The target is a histidine phosphatase family protein from Bacillota.

Target sequence: MEDTIIYLIRHAETVDENGIRNTSEDSQMINEKEILSVQGEEQSKKLSENIELNNLDTIWSSSYTRAKATAKYIANTNNLPLNLDSNLNERKLGNLTELGEFMKDKKTRDPSQEQLLDREFKTSDGESAEETRQRMNKFFDKILKEYEGKRIAVISHRRFHKIFLTKLVRSK

Starting minibinder: MTLAEALQRNVQEALARYDARRARRGDDDPPEPEDPDDEVVVEPDDEDGGLRVIVPFRYGGRLRRIRVRIRPPRRRRR

A model of the two together, with the target as the first chain:
């Protein structure tokens, strides 16, 4: 039996590179539609030319515009349809004021990294890391069953990948 | 335990071992695995500057290998 190969790919550079927008609940809709920068389009095209990615069996992406835009070059190079699954979407942080207060209450040297690995913390409009992990597992359970022994590209986001790669913690 | 949970655990354990070995002074070579099918491989990806992690994965009593290639965060200077 051939190995199952998963390429876990972060979306390319966006126009709001350094911005966390401090906006209302409407900012989630704007965030979902954020586009790639000119450099991000070039990164995506260059990535699609990587020979390791030229014989994929299936390609899956977050439904967010920036992830789809990154994945489209790879899909085109492979002559494959691009599949979308909202379970691959970025972790919703929700209310940034509540997040800021939580970060102050749990002081660490890198609070945005360590406190965001707290399994159960979430803002009123956000997701906990555990909730993100659970929808992530739904996606991978499907893919691992359907594409055993296949080559799979998965385009997603920074916090999604962090939760996949790092053991979550609970403060008490 | 589901397939996804097993995959996630295996990847996280592989990365933790890789990081621990890199943190130790004077030990740049990991010990060889006793069984090739138990080998965890973590290697640099020259094109993207990321890591390629290949972990053994058991499900239903059969050993399977799942290669996970991890693309690093967007590159700033390296």
């Amino acid at each position: 039996m051939e190995d199952t190969i998963i390429y876990l790919i972060r979306h390319a550079e966006t126009v709001d590179e350094n911005g966390i927008r401090n906006t209302s609940e409407d900012s989630q809709m704007i965030n979902e539609k954020e586009i790639l920068s000119v450099q991000g389009e070039e990164q995506s095209k260059k990535l699609s030319e990587n020979i390791e990615l030229n014989n994929l069996d299936t390609i899956w992406s977050s439904s967010y515009t920036r992830a789809k835009a990154t994945a489209k070059y790879i899909a085109n190079t492979n002559n494959l349809p691009l599949n979308l699954d909202s379970n691959l979407n970025e972790r919703k942080l929700g209310n940034l004021t509540e997040l800021g207060e939580f970060m102050k209450d749990k002081k660490t040297r890198d609070p945005s990294q360590e406190q965001l690995l707290d399994r159960e913390f979430k803002t009123s409009d956000g997701e906990s890391a555990e909730e993100t992990r659970q929808r992530m597992n739904k996606f991978f359970d499907k893919i691992l069953k359907e594409y055993e022994g296949k080559r799979i590209a998965v385009i997603s986001h920074r916090r999604f990948h962090k939760i996949f790669l790092t053991k979550l913690v609970r403060s008490k | 335990m589901t397939l996804a949970e097993a995959l996630q655990r295996n990847v996280q354990e592989a990365l933790a071992r890789y990081d621990a070995r890199r943190a130790r002074r004077g030990d740049d070579d990991p010990p060889e695995p006793e069984d090739p099918d138990d080998e965890v491989v973590v290697e640099p990806d020259d094109e993207d500057g990321g890591l390629r992690v290949i972990v053994p994965f058991r499900y239903g009593g059969r050993l399977r290998r799942i290669r996970v290639r991890i693309r690093p965060p967007r590159r700033r200077r390296r």

All structures and binding effects here were computed rather than measured, so they may be mistaken.

The first mutant had isoleucine in place of Arg71, on the binder's third strand, and it outperformed the starting design in silico. Arginine had paired its backbone with target Leu8 and hydrogen-bonded to the backbone of Arg10. Isoleucine kept the pairing, gave up the Arg10 bond and packed against target Ile9, while binder Arg65 gained a salt bridge to target Asp3. A branched, nonpolar side chain probably suited this hydrophobic stretch of target strand. The mutant became the baseline.

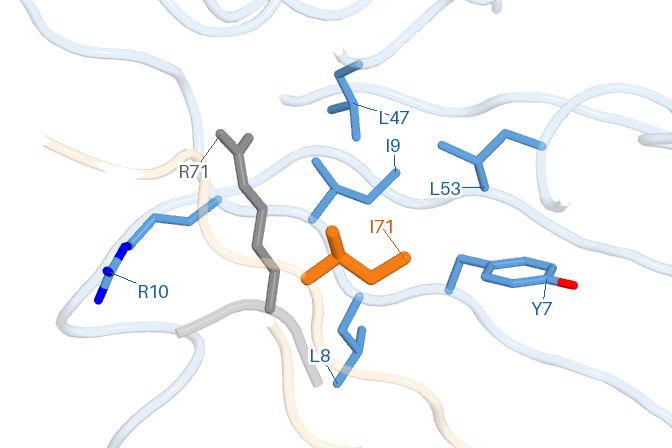
Isoleucine in place of Arg71 near target Leu8, Ile9 and Arg10, with the old side chain gray, the new one orange and target residues blue. In every panel, a dashed line is a polar contact in that particular model; the text counts only contacts that most of the models share.

Proline in place of Leu7, in the binder's first helix, together with alanine in place of Arg69, on its third strand, was predicted to be very harmful. Leu7 had packed against target Phe164. Arg69 had paired with the backbone of target Ile6 and Leu8, rested on Tyr7 and formed a salt bridge with Glu52. The mutant could not be placed reliably on the target, so its contacts were unknown. Either a disturbed helix or the loss of arginine's side chain could have been responsible, and the baseline stayed.

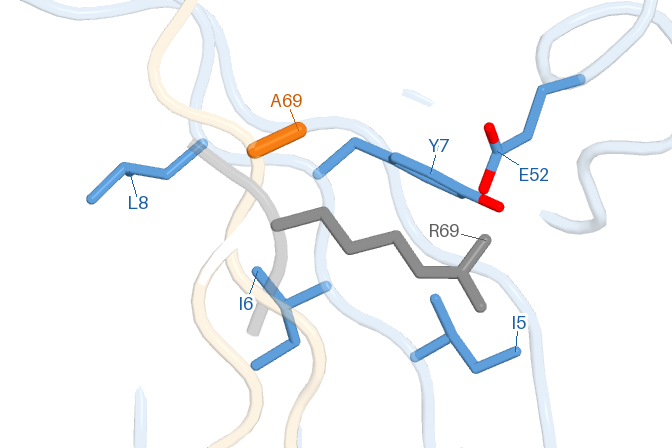
Alanine in place of Arg69, with target Ile6, Tyr7, Leu8 and Glu52.

Next came two loop edits, asparagine in place of Asp48 and glutamine in place of Arg75, and the mutant was predicted to bind much more tightly. Asp48 had only grazed target Asn50, whereas asparagine hydrogen-bonded to both Asn50 and Glu52. Position 75 made no lasting contact in either form. Binder Gln12 also gained packing against target Lys167, and Ile71 against Leu53. Replacing a negative charge with a hydrogen-bond donor near Glu52 is a plausible explanation, though neither edit was tested alone. Both were carried into the new baseline.

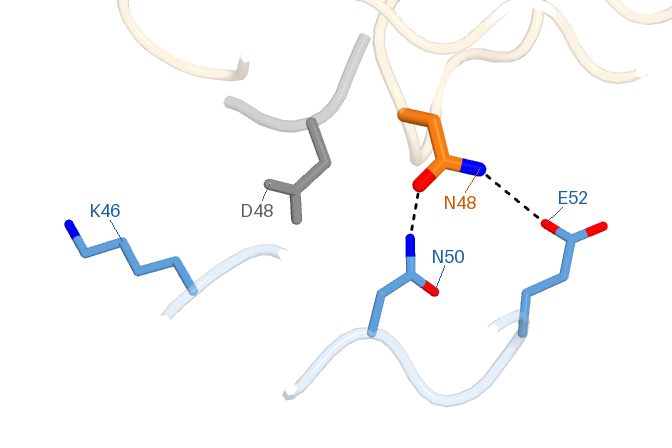
Asparagine in place of Asp48, with target Lys46, Asn50 and Glu52.

On its own, proline in place of Leu7 underperformed the baseline badly in silico. The leucine's packing against target Phe164 disappeared, and nearby binder Thr2 lost its hydrogen bond to target Asp141. Proline lacks the backbone NH that a helix relies on, so it probably distorted the helix as well as removing a hydrophobic contact. Leucine was kept.

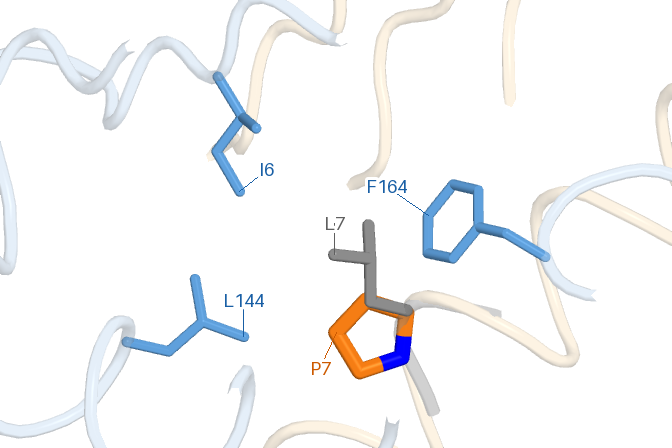
Proline in place of Leu7, with target Ile6, Leu144 and Phe164.

A mutant with aspartate in place of Gln12 and glutamate in place of Asp19, both in the first helix, was computed to be strongly unfavorable. Gln12 had hydrogen-bonded to the backbone of target Ile163, Phe164 and Thr166, and packed against Leu165, Thr166 and Lys167. Aspartate retained only the Lys167 contact, though it found a salt bridge with target Arg133. Position 19 had no persistent contact either way. The new ion pair apparently could not make up for the lost backbone bonds, and the edits were dropped.

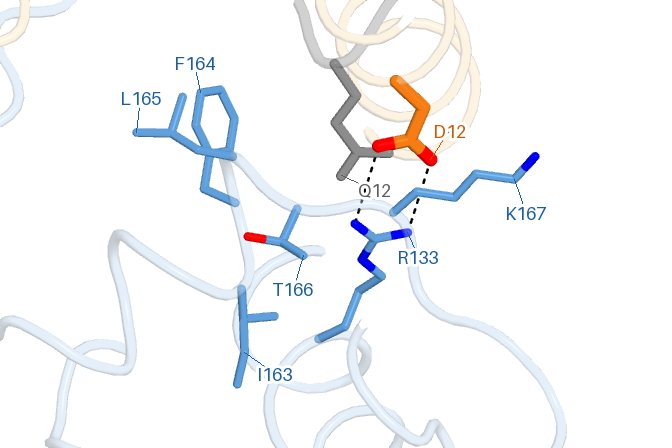
Aspartate in place of Gln12, with target Arg133 and Ile163 through Lys167.

Much weaker binding was predicted for valine in place of Leu3, in the first helix, combined with glutamate in place of Arg65, on the third strand. Valine preserved leucine's backbone bond to target Asp141 and its packing on Leu144. Glutamate gained backbone pairing with target Thr4, but replaced the salt bridge to Asp3 with a close approach of like charges. That made the charge reversal the likelier cause, although valine also favors helices less than leucine does. Neither edit was kept.

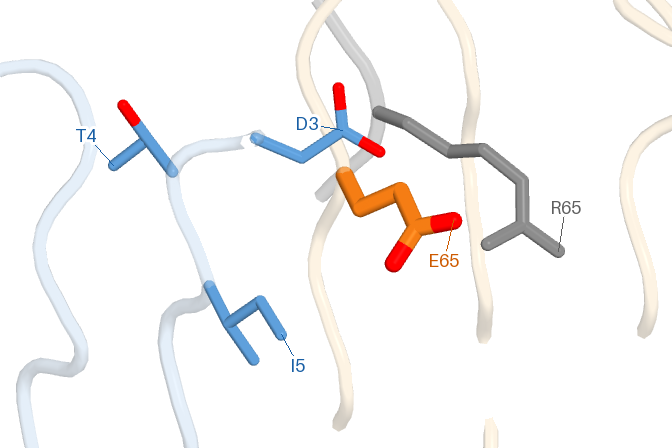
Glutamate in place of Arg65 near target Asp3, Thr4 and Ile5, with the old binder laid onto the new pose.

Tyrosine in place of Leu15, further along the first helix, underperformed in silico. Both side chains packed against target Leu165, but with tyrosine, binder Gln8 lost contact with target Phe164 and Gln12 with Lys167. Some packing appeared elsewhere, including binder Val11 on Phe164. The larger ring may have shifted how the helix sat, and the baseline kept its leucine.

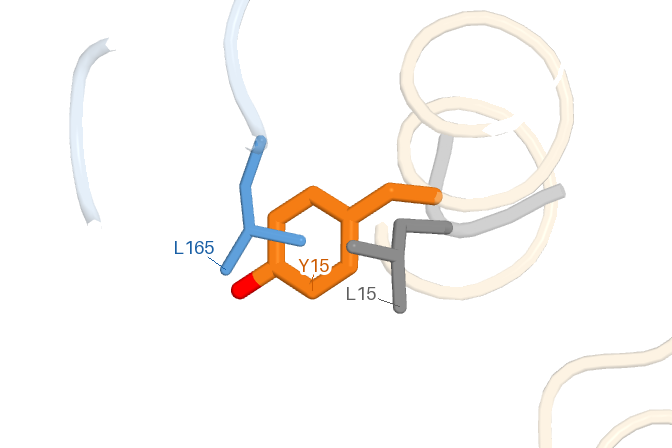
Tyrosine in place of Leu15, beside target Leu165.

Phenylalanine in place of Thr2 and leucine in place of Pro73, in loops near opposite ends of the binder, were together predicted to be very harmful. Threonine had packed against target Asp141 and hydrogen-bonded to it, while phenylalanine, with no hydroxyl, hardly reached it. Leu73 packed on target Ala12 and Leu47, where proline had made only glancing contacts nearby, but the binder's Arg65 salt bridge was lost. The missing polar bonds, or the loss of proline's rigidity, may have outweighed the added packing. The baseline was unchanged.

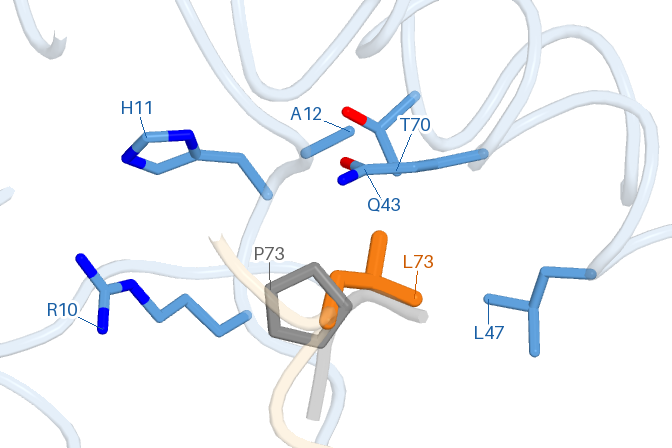
Leucine in place of Pro73, with target Arg10, His11, Ala12, Gln43 and Leu47.

With lysine in place of Arg67, on the third strand, the binder was predicted to bind far more weakly. Lysine reproduced arginine's salt bridge to target Asp3, its packing on Asp3 and Ile5, and its backbone pairing with Thr4 and Ile6. Binder Gln12 lost contact with target Lys167, but other contacts were gained, so the contacts did not explain a drop this large. Arginine stayed.

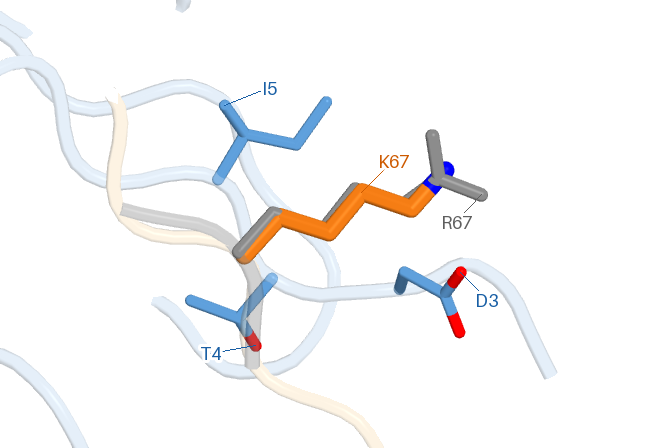
Lysine in place of Arg67, with target Asp3, Thr4 and Ile5.

Another mutant carried arginine in place of Leu15 and glutamine in place of Arg78, the binder's C-terminal residue, and was computed to be highly unfavorable. Arg15 only brushed target Leu165, against which leucine had packed, and binder Arg62 lost its salt bridge to target Glu148. Position 78 had no stable contact before or after. A charged side chain was probably a poor partner for Leu165, though that edit was not isolated. Both were discarded.

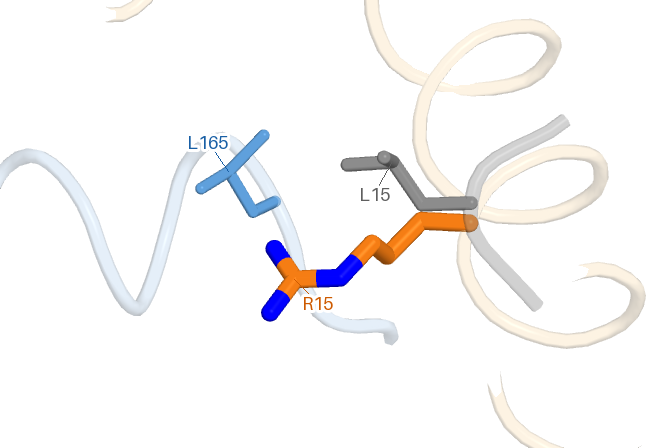
Arginine in place of Leu15, beside target Leu165.

Glutamine in place of Arg65 underperformed by a wide margin in silico. It still packed against target Asp3 and made backbone hydrogen bonds to Asp3 and Thr4, but the salt bridge was gone. Since this neutral residue fared poorly, as the glutamate-bearing mutant had, the position seemed to need a positive charge, beyond simply avoiding a negative one. The baseline held.

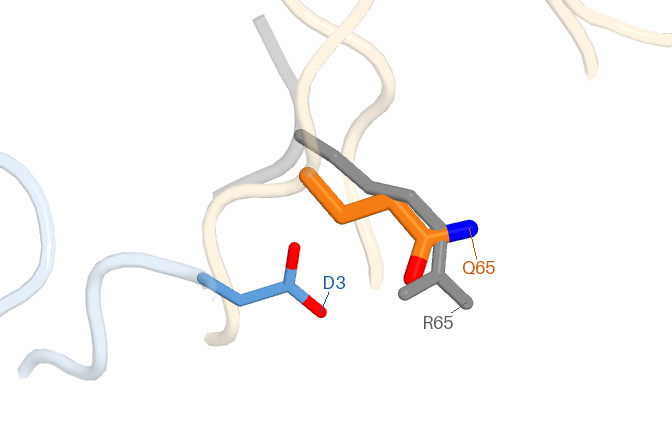
Glutamine in place of Arg65, beside target Asp3.

For leucine in place of Gln12, the prediction was much weaker binding. Leucine maintained the packing against target Leu165, Thr166 and Lys167, but could not make glutamine's hydrogen bonds to the target backbone. This single edit suggested that those bonds mattered and that filling the space was not enough. Glutamine was retained.

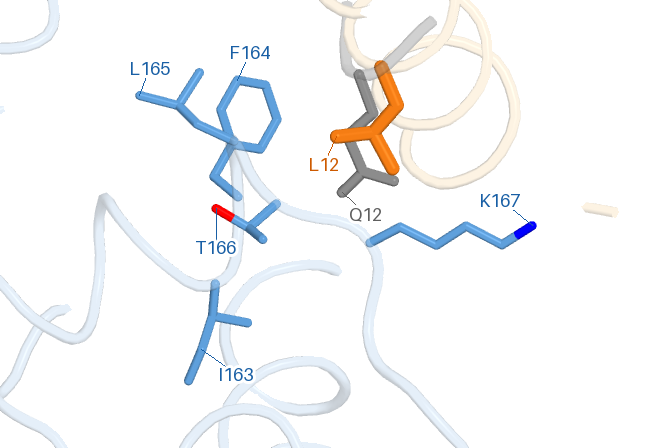
Leucine in place of Gln12, with target Ile163 through Lys167.

Tyrosine in place of Val11 with glutamate in place of Gln12, neighbors in the first helix, was predicted to be severely harmful. Tyrosine packed on target Leu165, which valine had scarcely touched, but binder Leu15 lost its own contact there. Glutamate kept only the packing on target Lys167. It has glutamine's shape but, when charged, cannot donate hydrogen bonds to backbone carbonyls, which fitted the pattern seen with aspartate and leucine. Crowding by tyrosine may have contributed, and neither edit was adopted.

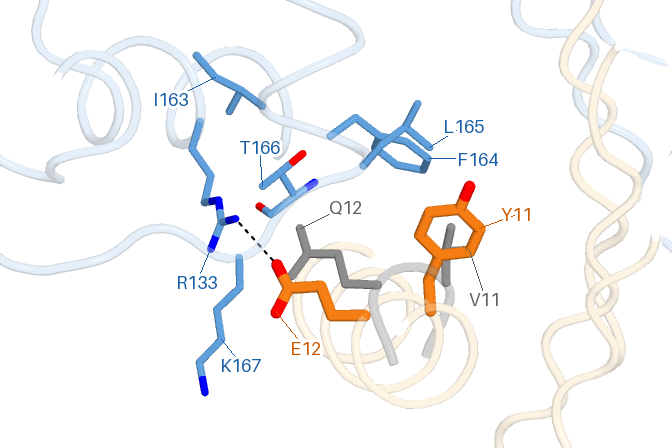
Glutamate in place of Gln12 and tyrosine in place of Val11, with target Arg133 and Ile163 through Lys167.

Serine in place of Gln8, in the first helix, plus glutamate in place of Ile71 was computed to be very unfavorable. Serine still touched target Phe164 and gained a bond to its backbone, but lost glutamine's packing on Arg133. Glutamate stayed against target Ile9 while losing the contacts with Tyr7 and Leu53 and the backbone pairing with Leu8. As with the original arginine, a charge seemed ill suited to this nonpolar patch, though serine may have shared the blame. The baseline remained.

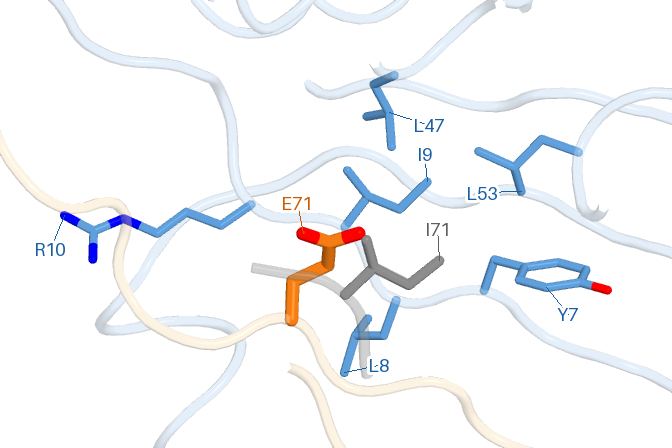
Glutamate in place of Ile71, with target Tyr7, Leu8, Ile9 and Leu53.

Glutamine in place of Arg74, in the binder's C-terminal loop, was predicted to be harmful. It packed against target Gln43, which arginine had only skimmed, while binder Gln12 lost its contact with target Lys167. These small changes offered no clear explanation, and the edit was not kept.

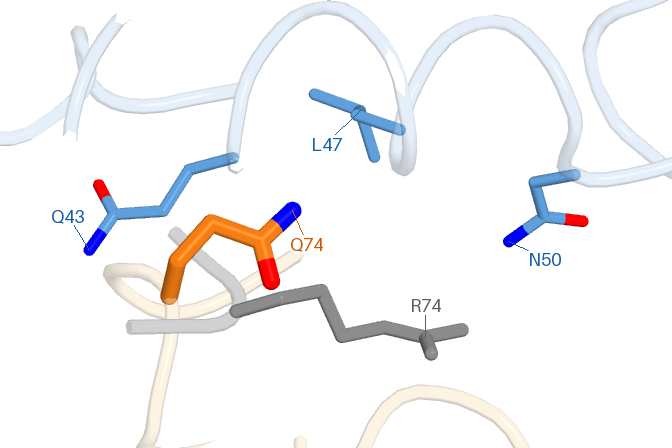
Glutamine in place of Arg74, with target Gln43, Leu47 and Asn50.

The best design overall had isoleucine in place of Arg71, asparagine in place of Asp48 and glutamine in place of Arg75. It far outperformed the starting design in silico, with a confidently modelled interface.

Final sequence: MTLAEALQRNVQEALARYDARRARRGDDDPPEPEDPDDEVVVEPDDENGGLRVIVPFRYGGRLRRIRVRIIPPRQRRR

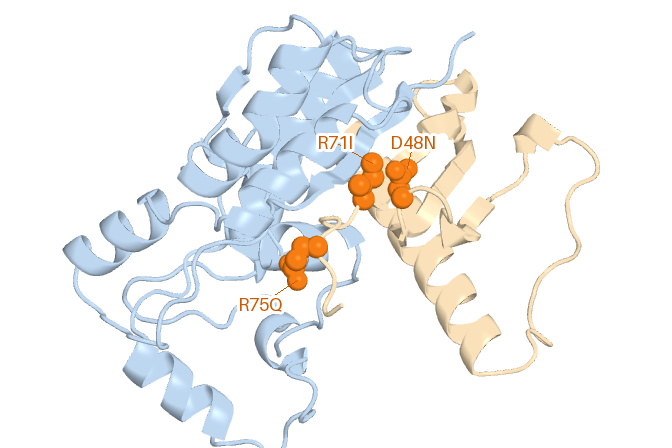
The final complex, with the target pale blue, the binder pale orange and the side chains that differ from the start as orange spheres.

Against this target, the predictions favored a binder strand paired with the backbone of target Thr4, Ile6 and Leu8. Along it, they preferred arginine at binder positions 65 and 67 beside target Asp3, and nonpolar isoleucine at 71 against Tyr7, Ile9 and Leu53. Near target Glu52, the best design had Arg69 forming a salt bridge and neutral Asn48 hydrogen-bonding, though neither was tested separately.

On the binder's helix, the predictions favored Gln12 for bonding to the backbone of target Ile163, Phe164 and Thr166, with Leu7 against Phe164 and Leu15 against Leu165. Binder Thr2, Leu3 and Ala4 held the start of that helix at target Asp141. The predictions argued against proline at 7, acidic or nonpolar residues at 12, bulkier or charged ones at 15, a charge at 71 and loss of the positive charge at 65. Even lysine at 67 and glutamine at 74 were disfavored, so keeping or adding a contact did not guarantee a better predicted result.